Scientist: The target is a thioredoxin domain-containing protein from the Parcubacteria group: MTIMKIIKFTALWCADCIVMRKTWVEISETFPQLEIEEYDFDEHEDVLKNYDVKKVPLTIFLDAEGNEVLRLEGMQNKKDLMEIIEQNLK

The starting nanobody, numbered sequentially, is: QVQLVESGGGLVQAGGSLRLSCAASRSTAVILRMGWYRQAPGKQRELVADILLFGITDYADSVKGRFTIARDNAKNTAYLQMNSLKPEDTAVYYCNALYVSGGRGELWGQGTQVTVSS

Predicted complex (target, then binder):
């Protein structure tokens, strides 16, 4: 079983989102095959409603069937994110 | 603080069913794997079943077809449905969780007695 996609929600006014930019650059460089979609909290009302997004940063993991498996609210530790991804890319 | 809350054990006649439950309470940890081990008197602890975050399962040969493990990621809870129980299933069942929260950790429940009478 593999992660199909990561969806993340951010905003330009979100300090924690800005702090996490380097973490997401490192993740996408380490796992170039991983599909990561990013949506701005202020610009995508339909997507926000679909995922019930109330605040940012928010990270959602989808399985190969497109089902939401994990929802992480707020700031996340890089090593923890790497562990979650590594378990599920095989 | 992360704690495992176990429930669902007890005494049942052979051929019966029980459902074990294990929840990680009030946690920001991500539970990578949840499962059960069991230990009968005088025997070594053995894996019964586990389930990964994205739903991959593994079962001991002795329980395949009779036991089903599932998890609810929103509740950080795993369930072990035990059907067609046999006296040899009698043991203390321990919930186990592998998690990340600023690094890897492992938790064990206190154990739940399951007794299957013949």
């Amino acid at each position: 079983m593999t992660i199909m996609k990561i969806i993340k929600f951010t905003a330009l006014w979100c300090a924690d989102c800005i702090v996490m930019r380097k973490t997401w650059v490192e993740i996408s460089e380490t796992f170039p095959q991983l599909e990561i979609e990013e949506y701005d909290f202020d610009e995508h009302e339909d997507v926000l409603k679909n995922y019930d997004v109330k605040k940012v940063p928010l990270t959602i993991f989808l399985d190969a069937e497109g089902n939401e498996v994990l929802r992480l609210e707020g700031m996340q530790n890089k090593k923890d994110l790497m562990e979650i991804i590594e378990q599920n890319l095989k | 603080q992360v704690q495992l809350v176990e429930s669902g054990g007890g005494l049942v006649q052979a051929g019966g069913s029980l459902r074990l439950s294990c929840a990680a309470s009030r946690s920001t940890a991500v539970i990578l794997r949840m499962g059960w081990y069991r230990q009968a008197p005088g025997k070594q602890r053995e894996l019964v079943a586990d389930i990964l975050l994205f739903g991959i399962t593994d079962y001991a040969d002795s329980v395949k077809g009779r036991f089903t493990i599932a998890r609810d990621n929103a509740k950080n809870t795993a369930y072990l449905q035990m059907n067609s129980l046999k006296p040899e299933d009698t043991a203390v069942y321990y919930c186990n969780a592998l998690y990340v929260s600023g690094g890897r950790g492992e938790l064990w429940g206190q154990g739940t007695q399951v007794t299957v009478s013949s």

All structures and binding outcomes here are computed rather than measured.

The first trial makes L32H and G102M. Binder L32 touches target I84 and Q87, and G102's backbone hydrogen-bonds to target D80. Which way does predicted affinity move?

Colleague: Sharply downward, with no reliable binding pose. Histidine may suit the greasy I84 poorly, or methionine may crowd D80. The starting design remains the template.

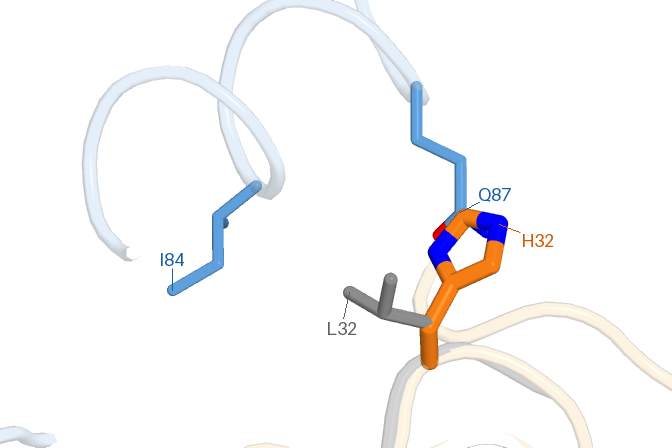
L32H overlaid on the starting pose near target I84 and Q87, with the old side chain gray, the new orange and target residues blue. These views use one predicted model apiece and draw its polar contacts as dashes; some don't hold up in repeat predictions, and the text doesn't count them.

Scientist: Next come L53V and R104S. Binder L53 rests against target V69, and R104 forms a salt bridge with target E83. Keep or drop?

Colleague: Drop it; predicted binding suffers badly, and the pose is uncertain. Valine has less reach and serine lacks the charge, so either could be responsible.

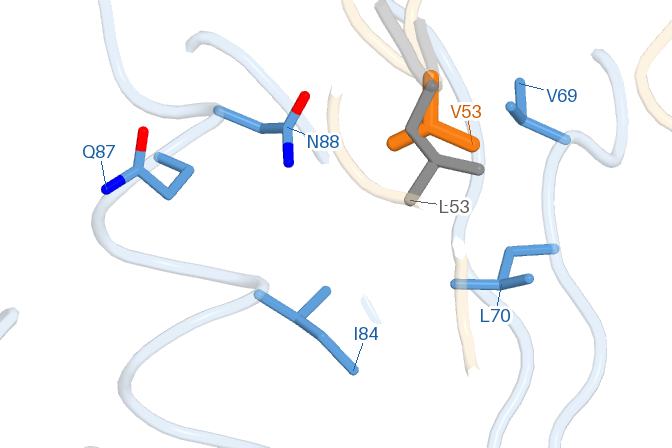
L53V near target V69, L70 and I84.

Scientist: Will the target be bound less tightly after L53S and G102K, at the positions touching its V69 and D80?

Colleague: Yes, far less tightly in the prediction, with no dependable pose. Lysine might seem a natural partner for D80, but any benefit is perhaps outweighed by its bulk or by losing the hydrophobic leucine.

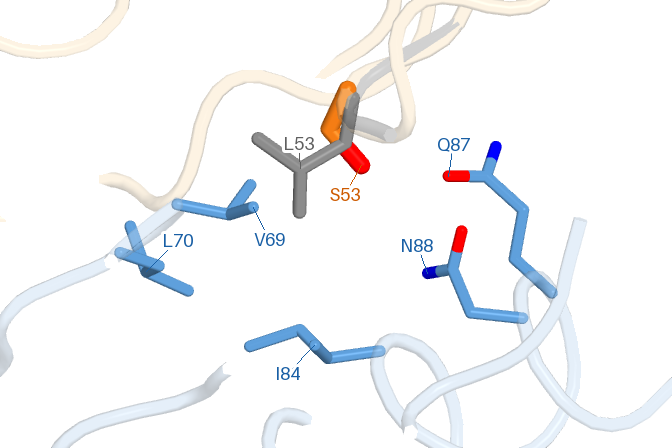
L53S overlaid on the template pose near target V69, L70 and I84.

Scientist: Binder V30 contacts target L70 and I84, while V100 contacts target D80, E83 and I84. How do V30I and V100T affect the favourability of binding?

Colleague: It is predicted to go up, and this becomes the template. I30 meets target L72, D80 and I84. T100 hydrogen-bonds to D80 and still touches E83. Binder L32 gains target E83 and L53 gains I84, though G103 loses its bond to D80. Extra hydrophobic reach and a hydroxyl beside an acid both plausibly help, but their contributions can't be separated.

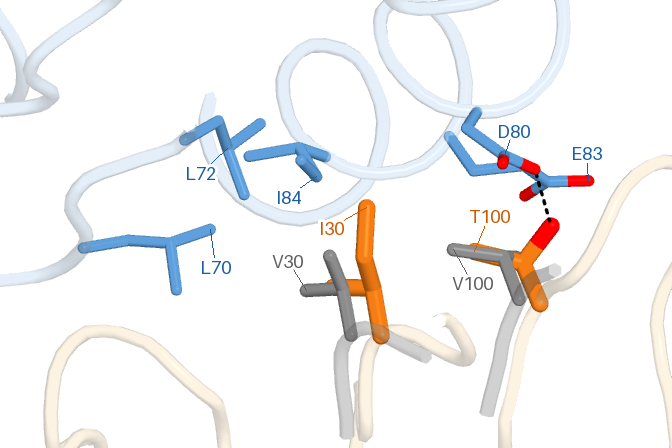
V30I and V100T among target L70, L72, D80, E83 and I84.

Scientist: Now L32D and F54G. Binder L32 touches target E83, I84 and Q87; F54 lies against target M4, F61, D63, V69 and N88. Where does affinity go?

Colleague: Steeply downward, as modelled, and no credible pose emerges. Aspartate could repel E83, and glycine removes a broad aromatic contact.

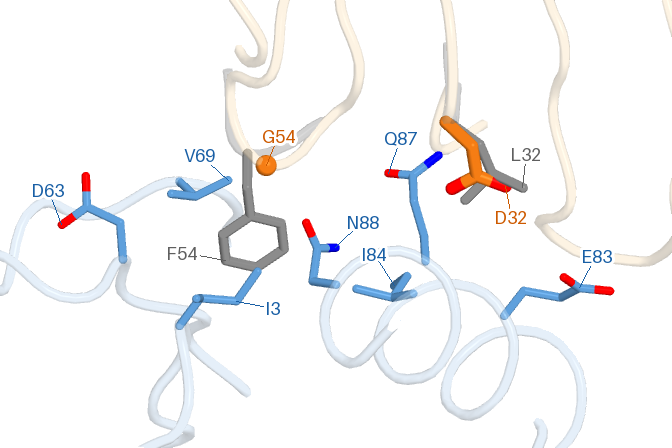
F54G and L32D overlaid on the template pose near target V69, E83, I84 and N88.

Scientist: Would you keep G102A alone, where the binder's backbone bonds to target D80?

Colleague: Either way; predicted binding hardly shifts, so the template stands. The hydrogen bond survives, suggesting there is room for a methyl group.

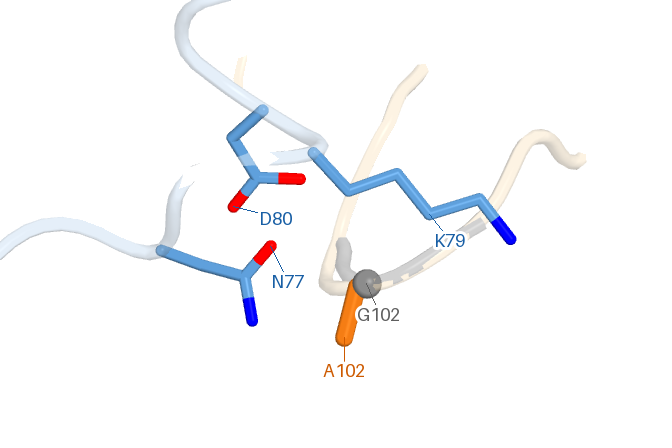
G102A near target N77, K79 and D80.

Scientist: F54W changes the ring that sits against target M4, F61, D63, V69 and N88. Is binding weaker?

Colleague: No, it is predicted to be tighter, and the edit joins the template. Tryptophan keeps those neighbours, adds target L62, I84 and Q87, and hydrogen-bonds to I84's backbone. Its own backbone bonds to Q87. The larger ring and its NH donor probably outweigh two side effects: binder L32 leaves I84, and binder R104 nears the like-charged target K90.

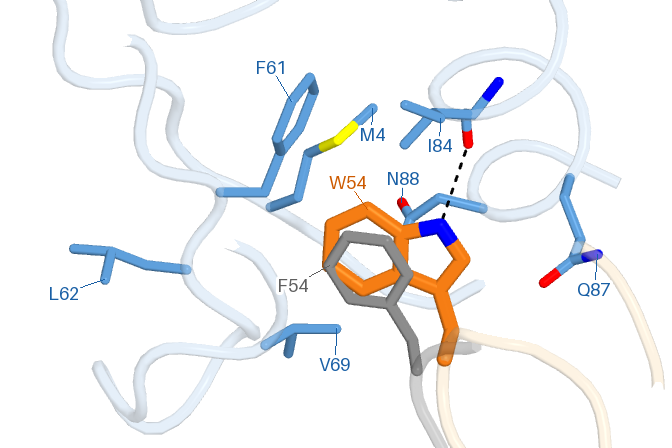
F54W among target M4, F61, V69, I84, Q87 and N88.

Scientist: Binder L52 touches target Q87, and S101 only grazes target D80. What do L52K and S101H do to the favourability of binding?

Colleague: The prediction is essentially unaffected, so neither carries forward. K52 still touches Q87, perhaps through its hydrocarbon stem, and H101 stays peripheral. Binder R104 no longer sits near target K90, without evident benefit.

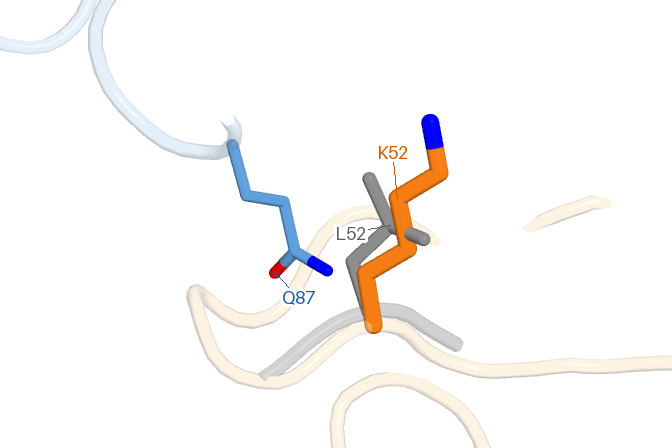
L52K beside target Q87.

Scientist: Which direction does affinity take with I30P, replacing the isoleucine against target L72, D80 and I84?

Colleague: Far downward in the prediction, without a trustworthy pose. Proline has less reach and restricts the backbone, so it may both undo the packing and distort CDR1.

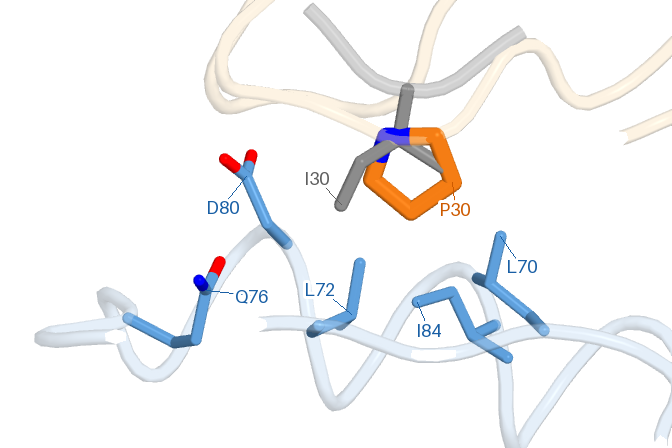
I30P overlaid on the template pose near target L72, D80 and I84.

Scientist: S101N revisits the serine that skims target D80. Is it worth keeping?

Colleague: It makes no real difference to predicted binding, and the template stays. Asparagine also just brushes D80, so this position seems to contribute little. Binder R104 again parts from target K90.

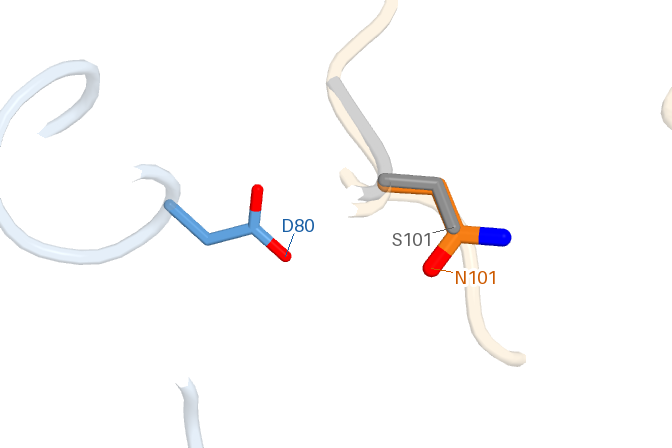
S101N beside target D80.

Scientist: Neither binder R33 nor L98 makes steady contact with the target. Do R33T and L98K loosen binding?

Colleague: No, they are predicted to tighten it, and both enter the template. T33 hydrogen-bonds to target Q87, while K98 has no lasting contact. Binder L32 regains target I84, and R104 leaves target K90's vicinity, though W54 loses target L62 and its backbone bond to Q87. A short hydroxyl side chain plausibly suits Q87's amide, but an indirect effect of K98 remains possible.

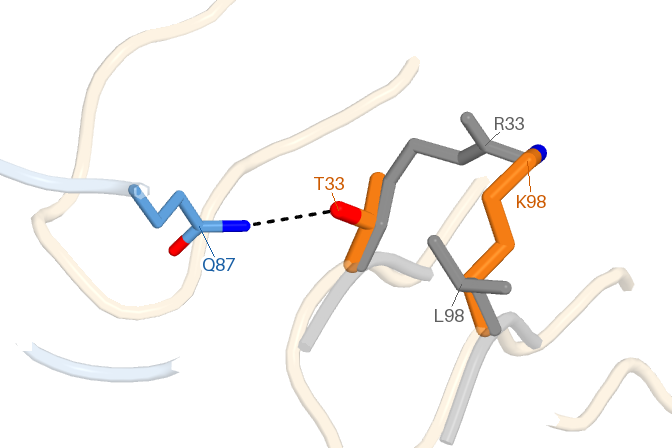
R33T and L98K, with target Q87.

Scientist: How does G102I, at the backbone link to target D80, affect the favourability of binding?

Colleague: It plunges in the prediction, and the pose becomes unreliable. Since alanine fits, the likely trouble is branched bulk, either crowding the target or straining CDR3.

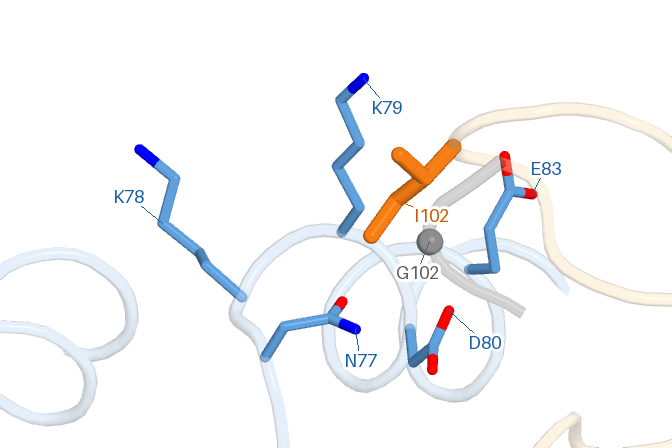
G102I overlaid on the template pose near target K79, D80 and E83.

Scientist: Binder L53 now contacts target V69, L70 and I84, with a backbone bond to Q87. Which way does L53I move affinity?

Colleague: Downward, by prediction, so leucine stays. Isoleucine retains L70 and the backbone bond but loses V69 and I84. The two are the same size, so the position of the branch probably matters.

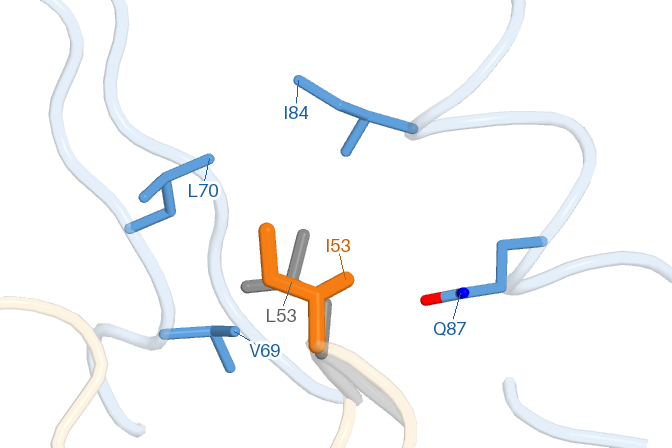
L53I among target V69, L70, I84 and Q87.

Scientist: L53M changes that same leucine, together with G102Q at the contact with target D80. Would you keep the pair?

Colleague: I'd drop it; predicted binding is much poorer. Both backbone bonds persist, and M53 touches target L70 and I84, but it loses V69, and binder R104 approaches target K90. These modest changes don't fully explain so large a fall, and neither edit can be singled out.

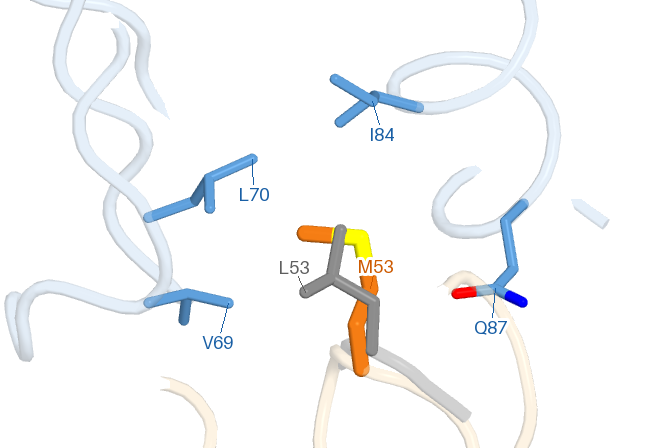
L53M among target V69, L70, I84 and Q87.

Scientist: Is the target held less tightly after L52I, beside its Q87?

Colleague: No, about equally tightly as computed, so the template is unchanged. Isoleucine still touches Q87, as lysine does, suggesting an undemanding contact.

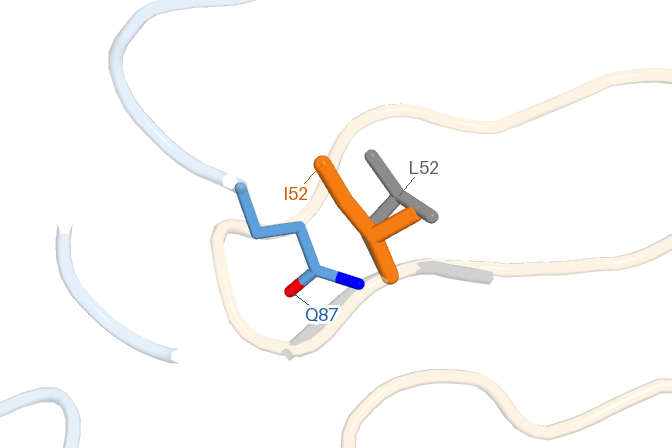
L52I beside target Q87.

Scientist: Binder L32 rests on target E83 and I84, and its backbone bonds to Q87. How does L32N affect the favourability of binding?

Colleague: It falls steeply in the prediction, leaving no convincing pose. Asparagine is similar in size but polar, so leucine's hydrophobic surface probably matters. That also fits the trials containing histidine and aspartate here.

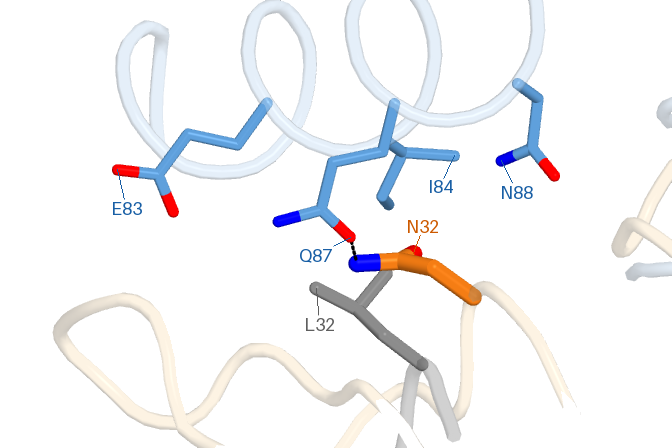
L32N overlaid on the template pose near target E83, I84 and Q87.

Scientist: Which design is best overall?

Colleague: The one carrying V30I, R33T, F54W, L98K and V100T. It has a confidently modelled interface and is predicted to bind far better than the starting design. Its sequence is: QVQLVESGGGLVQAGGSLRLSCAASRSTAIILTMGWYRQAPGKQRELVADILLWGITDYADSVKGRFTIARDNAKNTAYLQMNSLKPEDTAVYYCNAKYTSGGRGELWGQGTQVTVSS

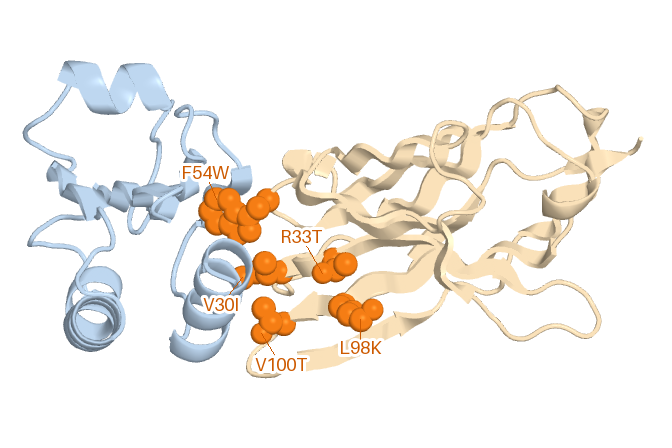
The final complex, with the target pale blue, the binder pale orange and side chains differing from the start as orange spheres.

Scientist: What does this target want from a binder?

Colleague: The predictions favour well-shaped hydrophobic side chains against the helix carrying target I84 and the neighbouring strands. That means binder I30 against target L72 and I84, L32 against I84, and L53 across V69, L70 and I84. At binder position 54 they favour tryptophan, which spans target M4, F61 and V69 and can donate a hydrogen bond.

Polar partners complete the modelled interface: binder T33 with target Q87, T100 and the G102 backbone with target D80, R104 with target E83, and framework N73 with target V69's backbone. Neither threonine is tested alone, and the same goes for K98 and the removal of R104. Binder positions 52 and 101 appear tolerant.

On the binder, the predictions argue against proline at 30, polar residues at 32, replacing leucine at 53, and, with isoleucine the clearest case, anything larger than alanine at 102.